# Side-chain changes in a minibinder against ComK

The target is the ComK protein from Bacillota: MTEIQYYDILAIRPEYVSGTGDCTEIIYESGEVYIVNKNIKSVVNNMAHYYCTDLRANRHNYGKTLGIKNNVPIVLSDKYILVPYKARKPWNKRDGAYGYINLFNYVDLCKEQEDDYILMTEGIKLKLFQNLESFGKRVHLAKRLLTERR

The starting design is a 92-residue minibinder: GLERLEAMAKEKLRAKARAVGDEIVEETVRNMTLEVQTDEYGLVAAIAVIQGKQRTLTFPNLKDDPSEEELNEYADKIGRLALNLVKKQLSQ

Structure prediction before any mutation:
């Protein structure tokens, strides 16, 4: 696979890869997983290009709609909304901590063996490094955004 | 409207459960409920109650006049995802 597919993505999360650096793990709706030598920001930018979406306008306008300045969901289409979630404790404070899930692949939040997880479709679980209730609220805000778009 | 989609999704779910060939899965599907409705945000929601536990799947809205193929694909997706919830819960 020499070209990265920027559609049908269930989730992305940052991943440190020994010998390479700060990469991105892409999880597709099929359950297939790929690690790409691009950071999260690069992957999100490329997804936005694929969907012809202006990320700065998205953050500004939808941030105002929701009354938030940070962790604003990214609307790529009426069928595809990226919801940010804290996916890791980064080694360096300058490294990003956040990954993204597609709202329409989200199922629930759960606890297993002292850890919190996002349960996605296809049985996929993503370890969550932020308060469960706070993330649940973000999912709620993302759904509101679809009905209250300006 | 959504009553037809719900009936189709239930049929898809039951057929997929039979194809698994696991008596516990089939019994669980027979005793669960699956409802398809519009949620408080105006999105299509499939609400499954499996052994007393409620799970909700959220879907993009179906366009106003879907073809039979589009409706069948939508119902098939609901059935597949509902079966996955059953399997996941039983594997706990």

Structures and binding effects alike are computed here, and none comes from experiment.

The site has two neighbouring parts. A target helix bearing H140, K143, R144 and L146 meets binder residues Y41 and L43. Target strands and loops, including F104, V107, D108, T121 and E122, face the binder's third strand and third helix. Each round mutates the working design, meaning the best binder so far, and is judged against it.

## The third helix and the loop at position 41

Round 1 makes K88->Y in the binder's third helix, where the lysine lies near the like charge of target K125. Predicted affinity is much higher, and Y88 enters the working design. The tyrosine rests against target L119, so it probably replaces repulsion with hydrophobic packing. Nearby, binder L85 now meets target V107, and binder R55 trades its salt bridge with target D108 for contact with V107 and L119.

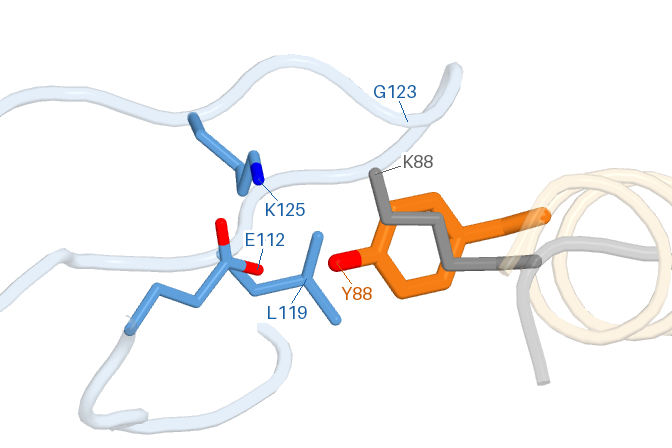
K88->Y near target L119 and K125, with the old side chain gray, the new one orange and target residues blue. Each close-up shows one of several predicted models, with close polar atoms joined by dashes; the description keeps to bonds found in a majority of the models.

Round 2 pairs Y41->Q with L85->N. Y41, in a loop, lies against target H140 and K143, hydrogen-bonds to H140 and has a backbone hydrogen bond with T147. L85 touches target V107. The variant scores far below the working design. No reliable bound arrangement emerges; losing two packing side chains is a plausible cause, but their effects cannot be separated.

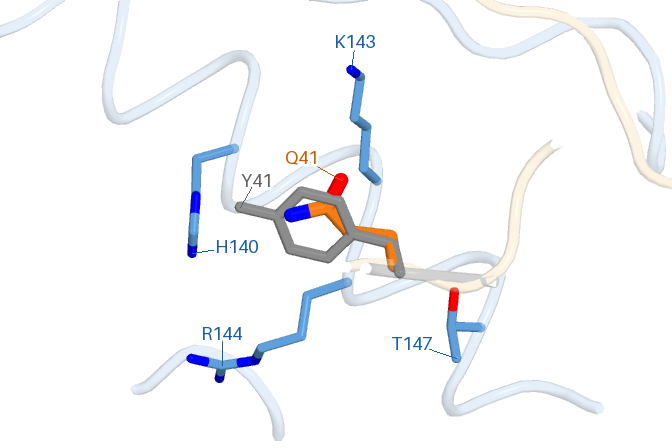
Y41->Q laid onto the working design's pose, with target H140, K143, R144 and T147.

Round 3 tries L85->V alone, shortening the side chain that meets target V107. Predicted affinity is much lower. Valine makes no lasting target contact, and binder R55 leaves target L119 to pair with D108 again. Shorter reach may be responsible, along with valine's poorer fit in helices.

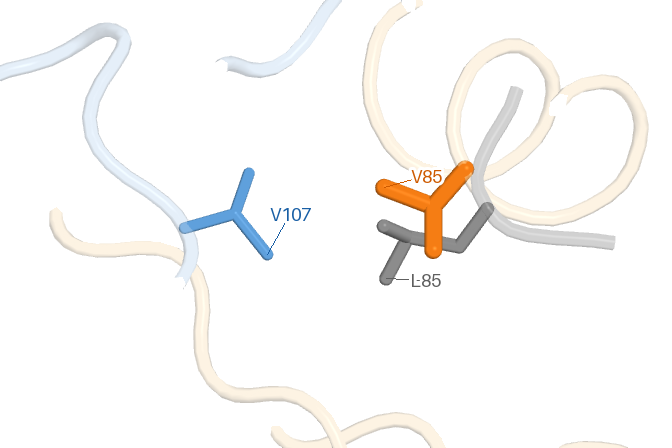
L85->V beside target V107.

## The binder's strands and loops

Round 4 combines G42->Q in the second strand with T56->V in the third. G42 has no consistent target contact, while T56 grazes target Y106 and V107. This pair underperforms in silico. Q42 reaches target T147 and V56 keeps the same light touch, so the contacts do not explain the loss.

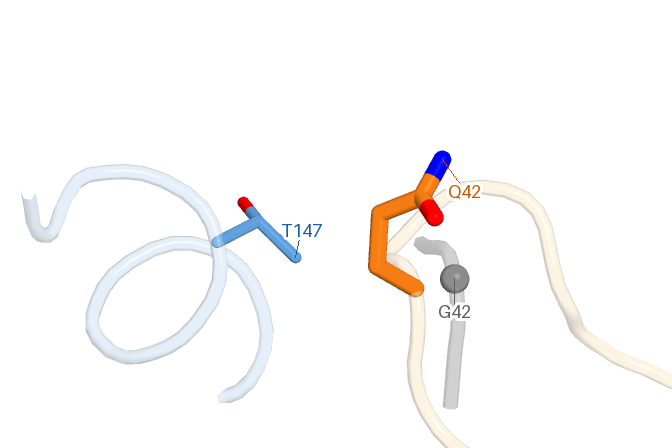
G42->Q beside target T147.

Round 5 introduces D39->Y in the first strand and Q92->R at the chain's end. The old residues only brush target K143 and E112, respectively. The result scores far below the working design and cannot be placed on the target with confidence. Such faint original contacts leave the cause unclear.

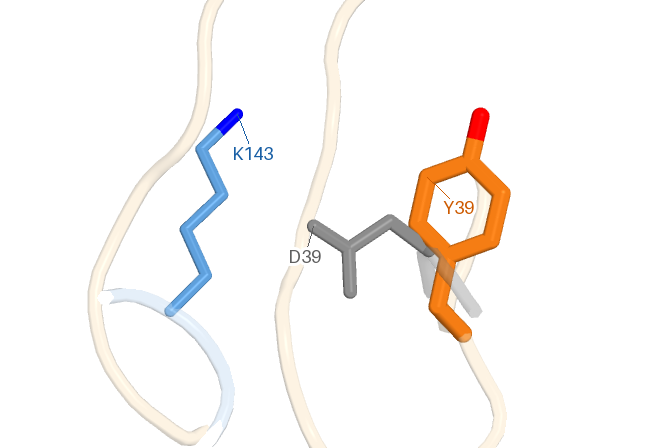
D39->Y beside target K143.

Round 6 makes N61->A and P66->A, at loop positions without stable target contacts. Predicted affinity is essentially unchanged, and neither mutation is kept. The alanines do not engage the target either, which likely explains the tolerance.

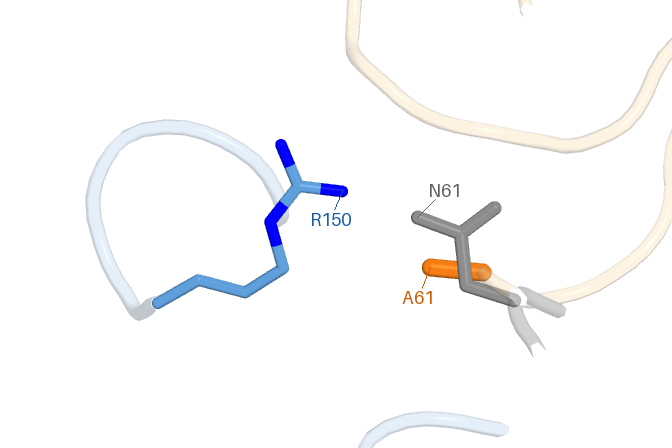
N61->A with target R150.

## Around target V107, T121 and E122

Round 7 places L81->W in the third helix, where leucine sits against target T121. The variant underperforms badly in silico. Tryptophan meets target V107 instead, and binder L85 loses that contact. Binder L57 picks up target T121, while binder R55 regains its salt bridge with target D108. The double ring may force an unfavorable repacking.

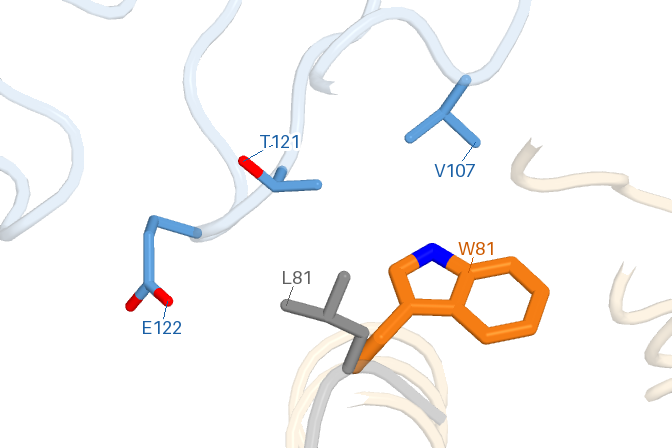
L81->W among target V107, T121 and E122.

Round 8 joins R55->Y with L81->Y. R55, on the third strand, lies against target V107 and L119, and L81 against target T121. The pair scores above the working design, and both mutations are carried forward. Y55 keeps the arginine's contacts, while Y81 retains T121 and adds hydrogen bonds to target E29 and N105. Binder L85 no longer touches target V107, so that contact is evidently dispensable here. The new hydrogen bonds are a plausible source of the gain, though neither mutation is tested alone.

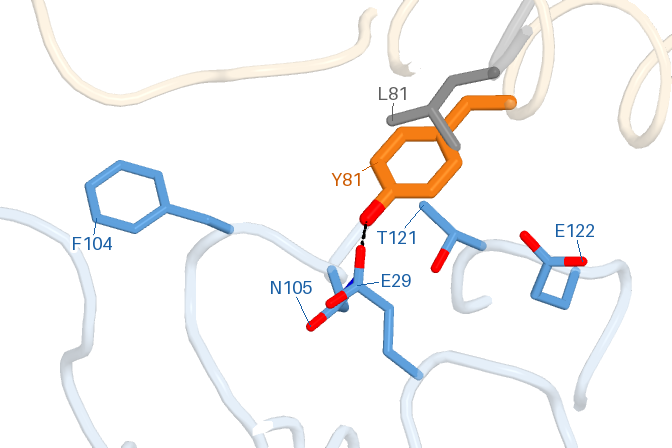
L81->Y among target E29, F104, N105, T121 and E122.

Round 9 tests Y81->V with N84->K. Y81 links target E29, N105 and T121, while N84 touches and hydrogen-bonds to target E122. Predicted affinity is far lower. V81 keeps only T121, K84 forms a salt bridge with E122, and binder L57 and L85 gain contact with target V107. These additions apparently cannot make up for the lost hydrogen bonds, although either mutation could contribute.

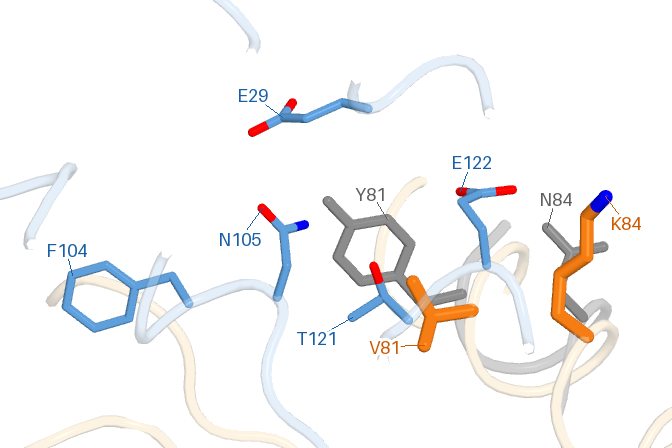
Y81->V and N84->K with target E29, N105, T121 and E122.

## Binder loops and both parts of the site

Round 10 applies P66->A by itself, at a loop proline that does not engage the target. It scores level with the working design and is not adopted. Alanine also stays clear of the target, suggesting that this side chain matters little to the interface.

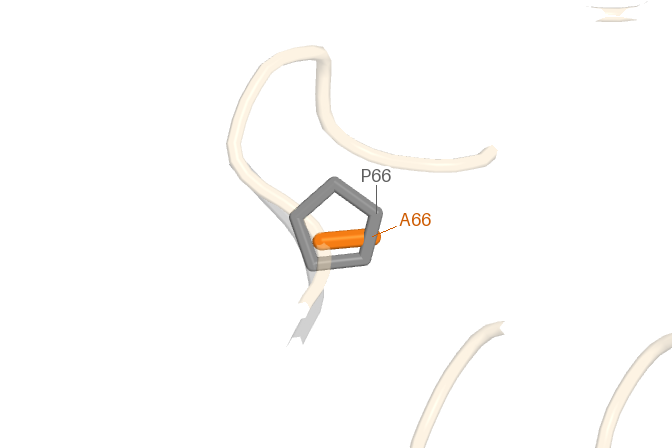
P66->A, with no target residue near enough to draw.

Round 11 couples Y41->F with Y55->E. Y41 lies against target H140, K143 and R144, with hydrogen bonds to H140 and T147; Y55 covers target V107 and L119. Predicted affinity is lower. F41 preserves the packing and the backbone bond with T147 but loses the bond to H140. E55 keeps V107, loses L119 and presses against negatively charged target D108, while binder L57 also meets V107. The missing hydroxyl, the reduced packing at 55 and charge repulsion could each play a part.

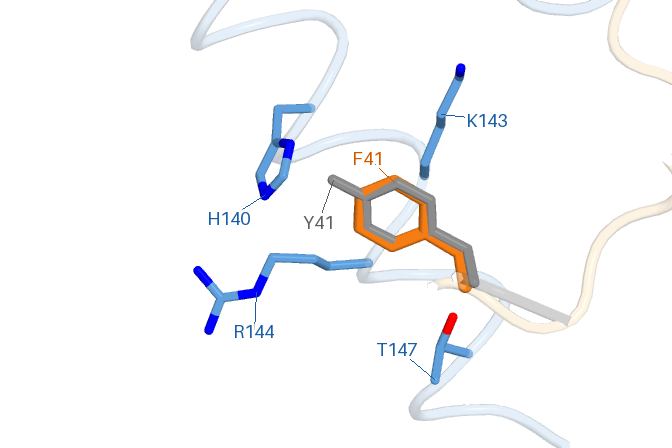
Y41->F against target H140, K143, R144 and T147.

Round 12 makes Y81->L and N84->R, replacing the hydrogen-bond partners of target E29 and N105, and of target E122, respectively. The variant scores far below the working design. L81 touches only target T121, and R84 lies against E122 in a salt bridge. As in round 9, a charge pair seems a poor exchange for the hydrogen bonds, but the two effects remain entangled.

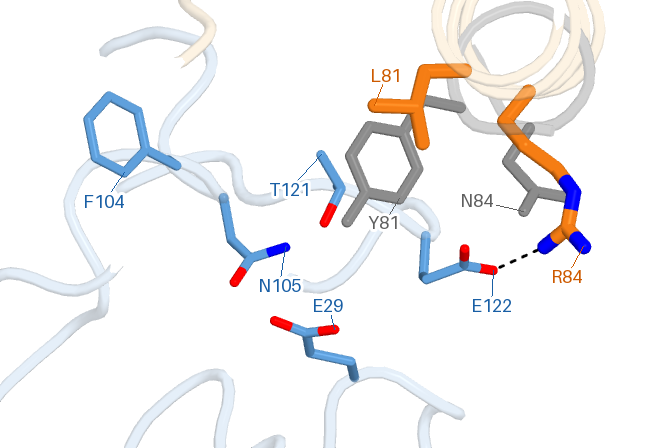
Y81->L and N84->R with target E29, N105, T121 and E122.

Round 13 uses Y41->R to replace the ring lying across target H140, K143 and R144. In silico, it underperforms by a wide margin. No trustworthy pose is available for reading contacts. Arginine removes the aromatic surface and brings positive charge to an already basic helix, both likely penalties.

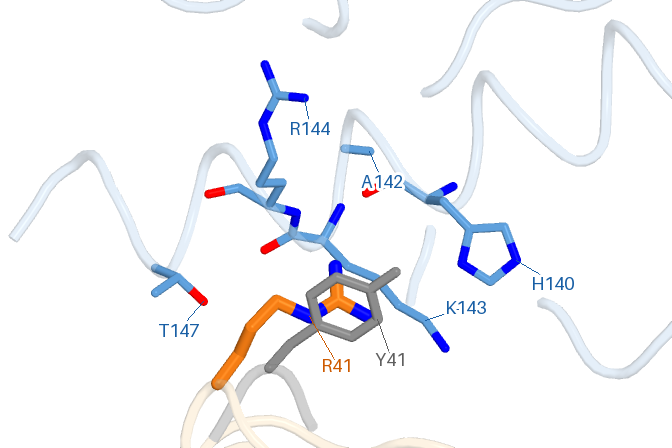
Y41->R laid onto the working design's pose, with target H140, K143, R144 and T147.

## Around target F104 and N105

Round 14 makes T58->V on the third strand. The threonine contacts target F104 and K143 and hydrogen-bonds to K143. Valine scores below it. Both packing contacts survive, but the hydrogen bond disappears. Because the two side chains are nearly the same shape, the hydroxyl is the likely difference.

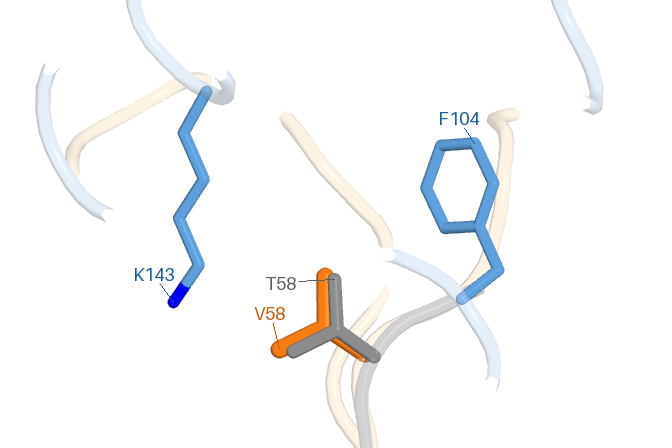
T58->V with target F104 and K143.

Round 15 tries Y81->S alone, at the residue that spans target T121, E29 and N105. Predicted affinity is much lower. Serine only skims T121 and makes neither hydrogen bond, and binder Y55 loses target V107. A hydroxyl apparently needs the ring's reach and packing surface to be useful here.

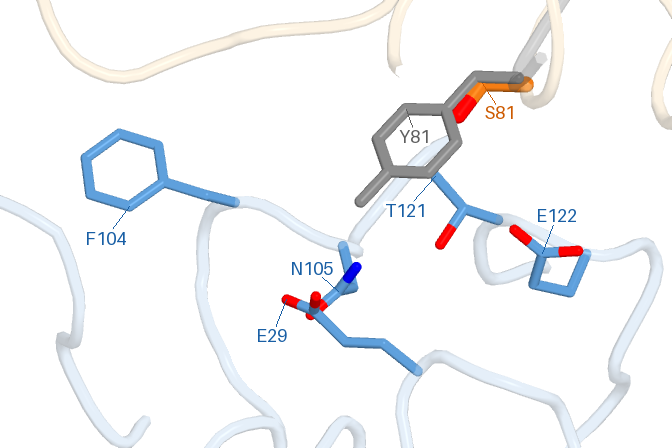
Y81->S among target E29, F104, N105, T121 and E122.

Round 16 introduces P60->W, where a loop proline nestles against target K79 and F104. The mutant underperforms in silico. Tryptophan keeps both partners, and binder D39 gains a salt bridge with target K143, so the contacts offer no explanation. Proline's rigidity may help to shape the loop.

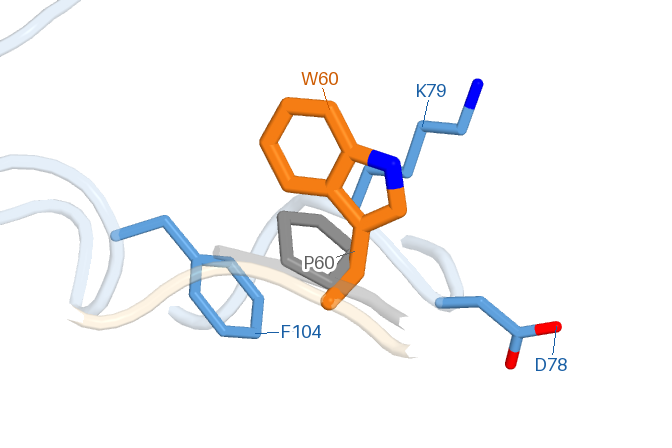
P60->W beside target D78, K79 and F104.

Round 17 combines P60->E with Y81->T. P60 meets target K79 and F104, and Y81 meets target E29, N105 and T121. This variant scores far below the working design. Its placement on the target is uncertain. The loss agrees with earlier replacements of P60 and Y81, but cannot be assigned to either mutation.

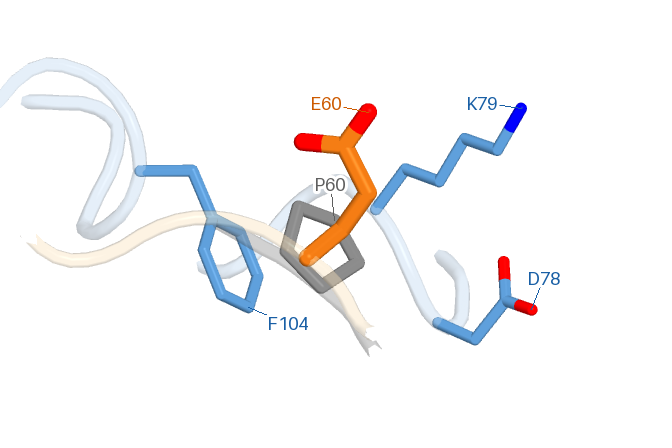
P60->E beside target D78, K79 and F104.

## The whole interface

The best design overall comes from round 8 and carries R55->Y, L81->Y and K88->Y: GLERLEAMAKEKLRAKARAVGDEIVEETVRNMTLEVQTDEYGLVAAIAVIQGKQYTLTFPNLKDDPSEEELNEYADKIGRYALNLVKYQLSQ

Its predicted affinity is much higher than that of the starting design, and its interface is modelled with confidence.

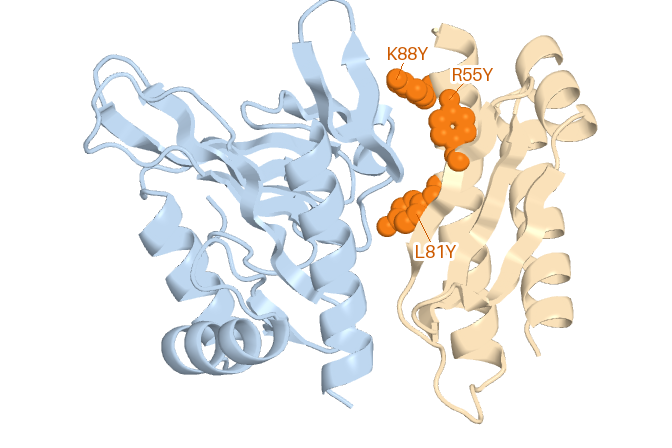
The final complex, with the target pale blue, the binder pale orange and the side chains changed from the start as orange spheres.

Along the target's strands and loops, the predictions favor side chains that combine packing with well-placed polar groups. Binder Y88 against target L119 gives the clearest single gain. Binder Y81 covers target T121 while reaching E29 and N105, and binder Y55 covers target V107 and L119. Binder N84 hydrogen-bonds to target E122, and leucine is favored over valine at binder position 85. Salt bridges also link binder K53 to target D108, binder K77 to target E29, and binder R80 to target E29 and E122, though no round mutates these three residues.

At the target's basic helix and nearby F104, the predictions favor an aromatic ring at binder position 41, with tyrosine adding a hydrogen bond to target H140. They also favor a hydrogen-bonding threonine at 58 and proline at 60. Binder L43 adds packing against target K143 and L146, while binder positions 61 and 66 tolerate alanine.

The predictions argue against like charges facing each other: positive at binder positions 41 and 88, and probably negative at 55. They also disfavor tryptophan at 81, as well as side chains there too short to reach the target's polar groups.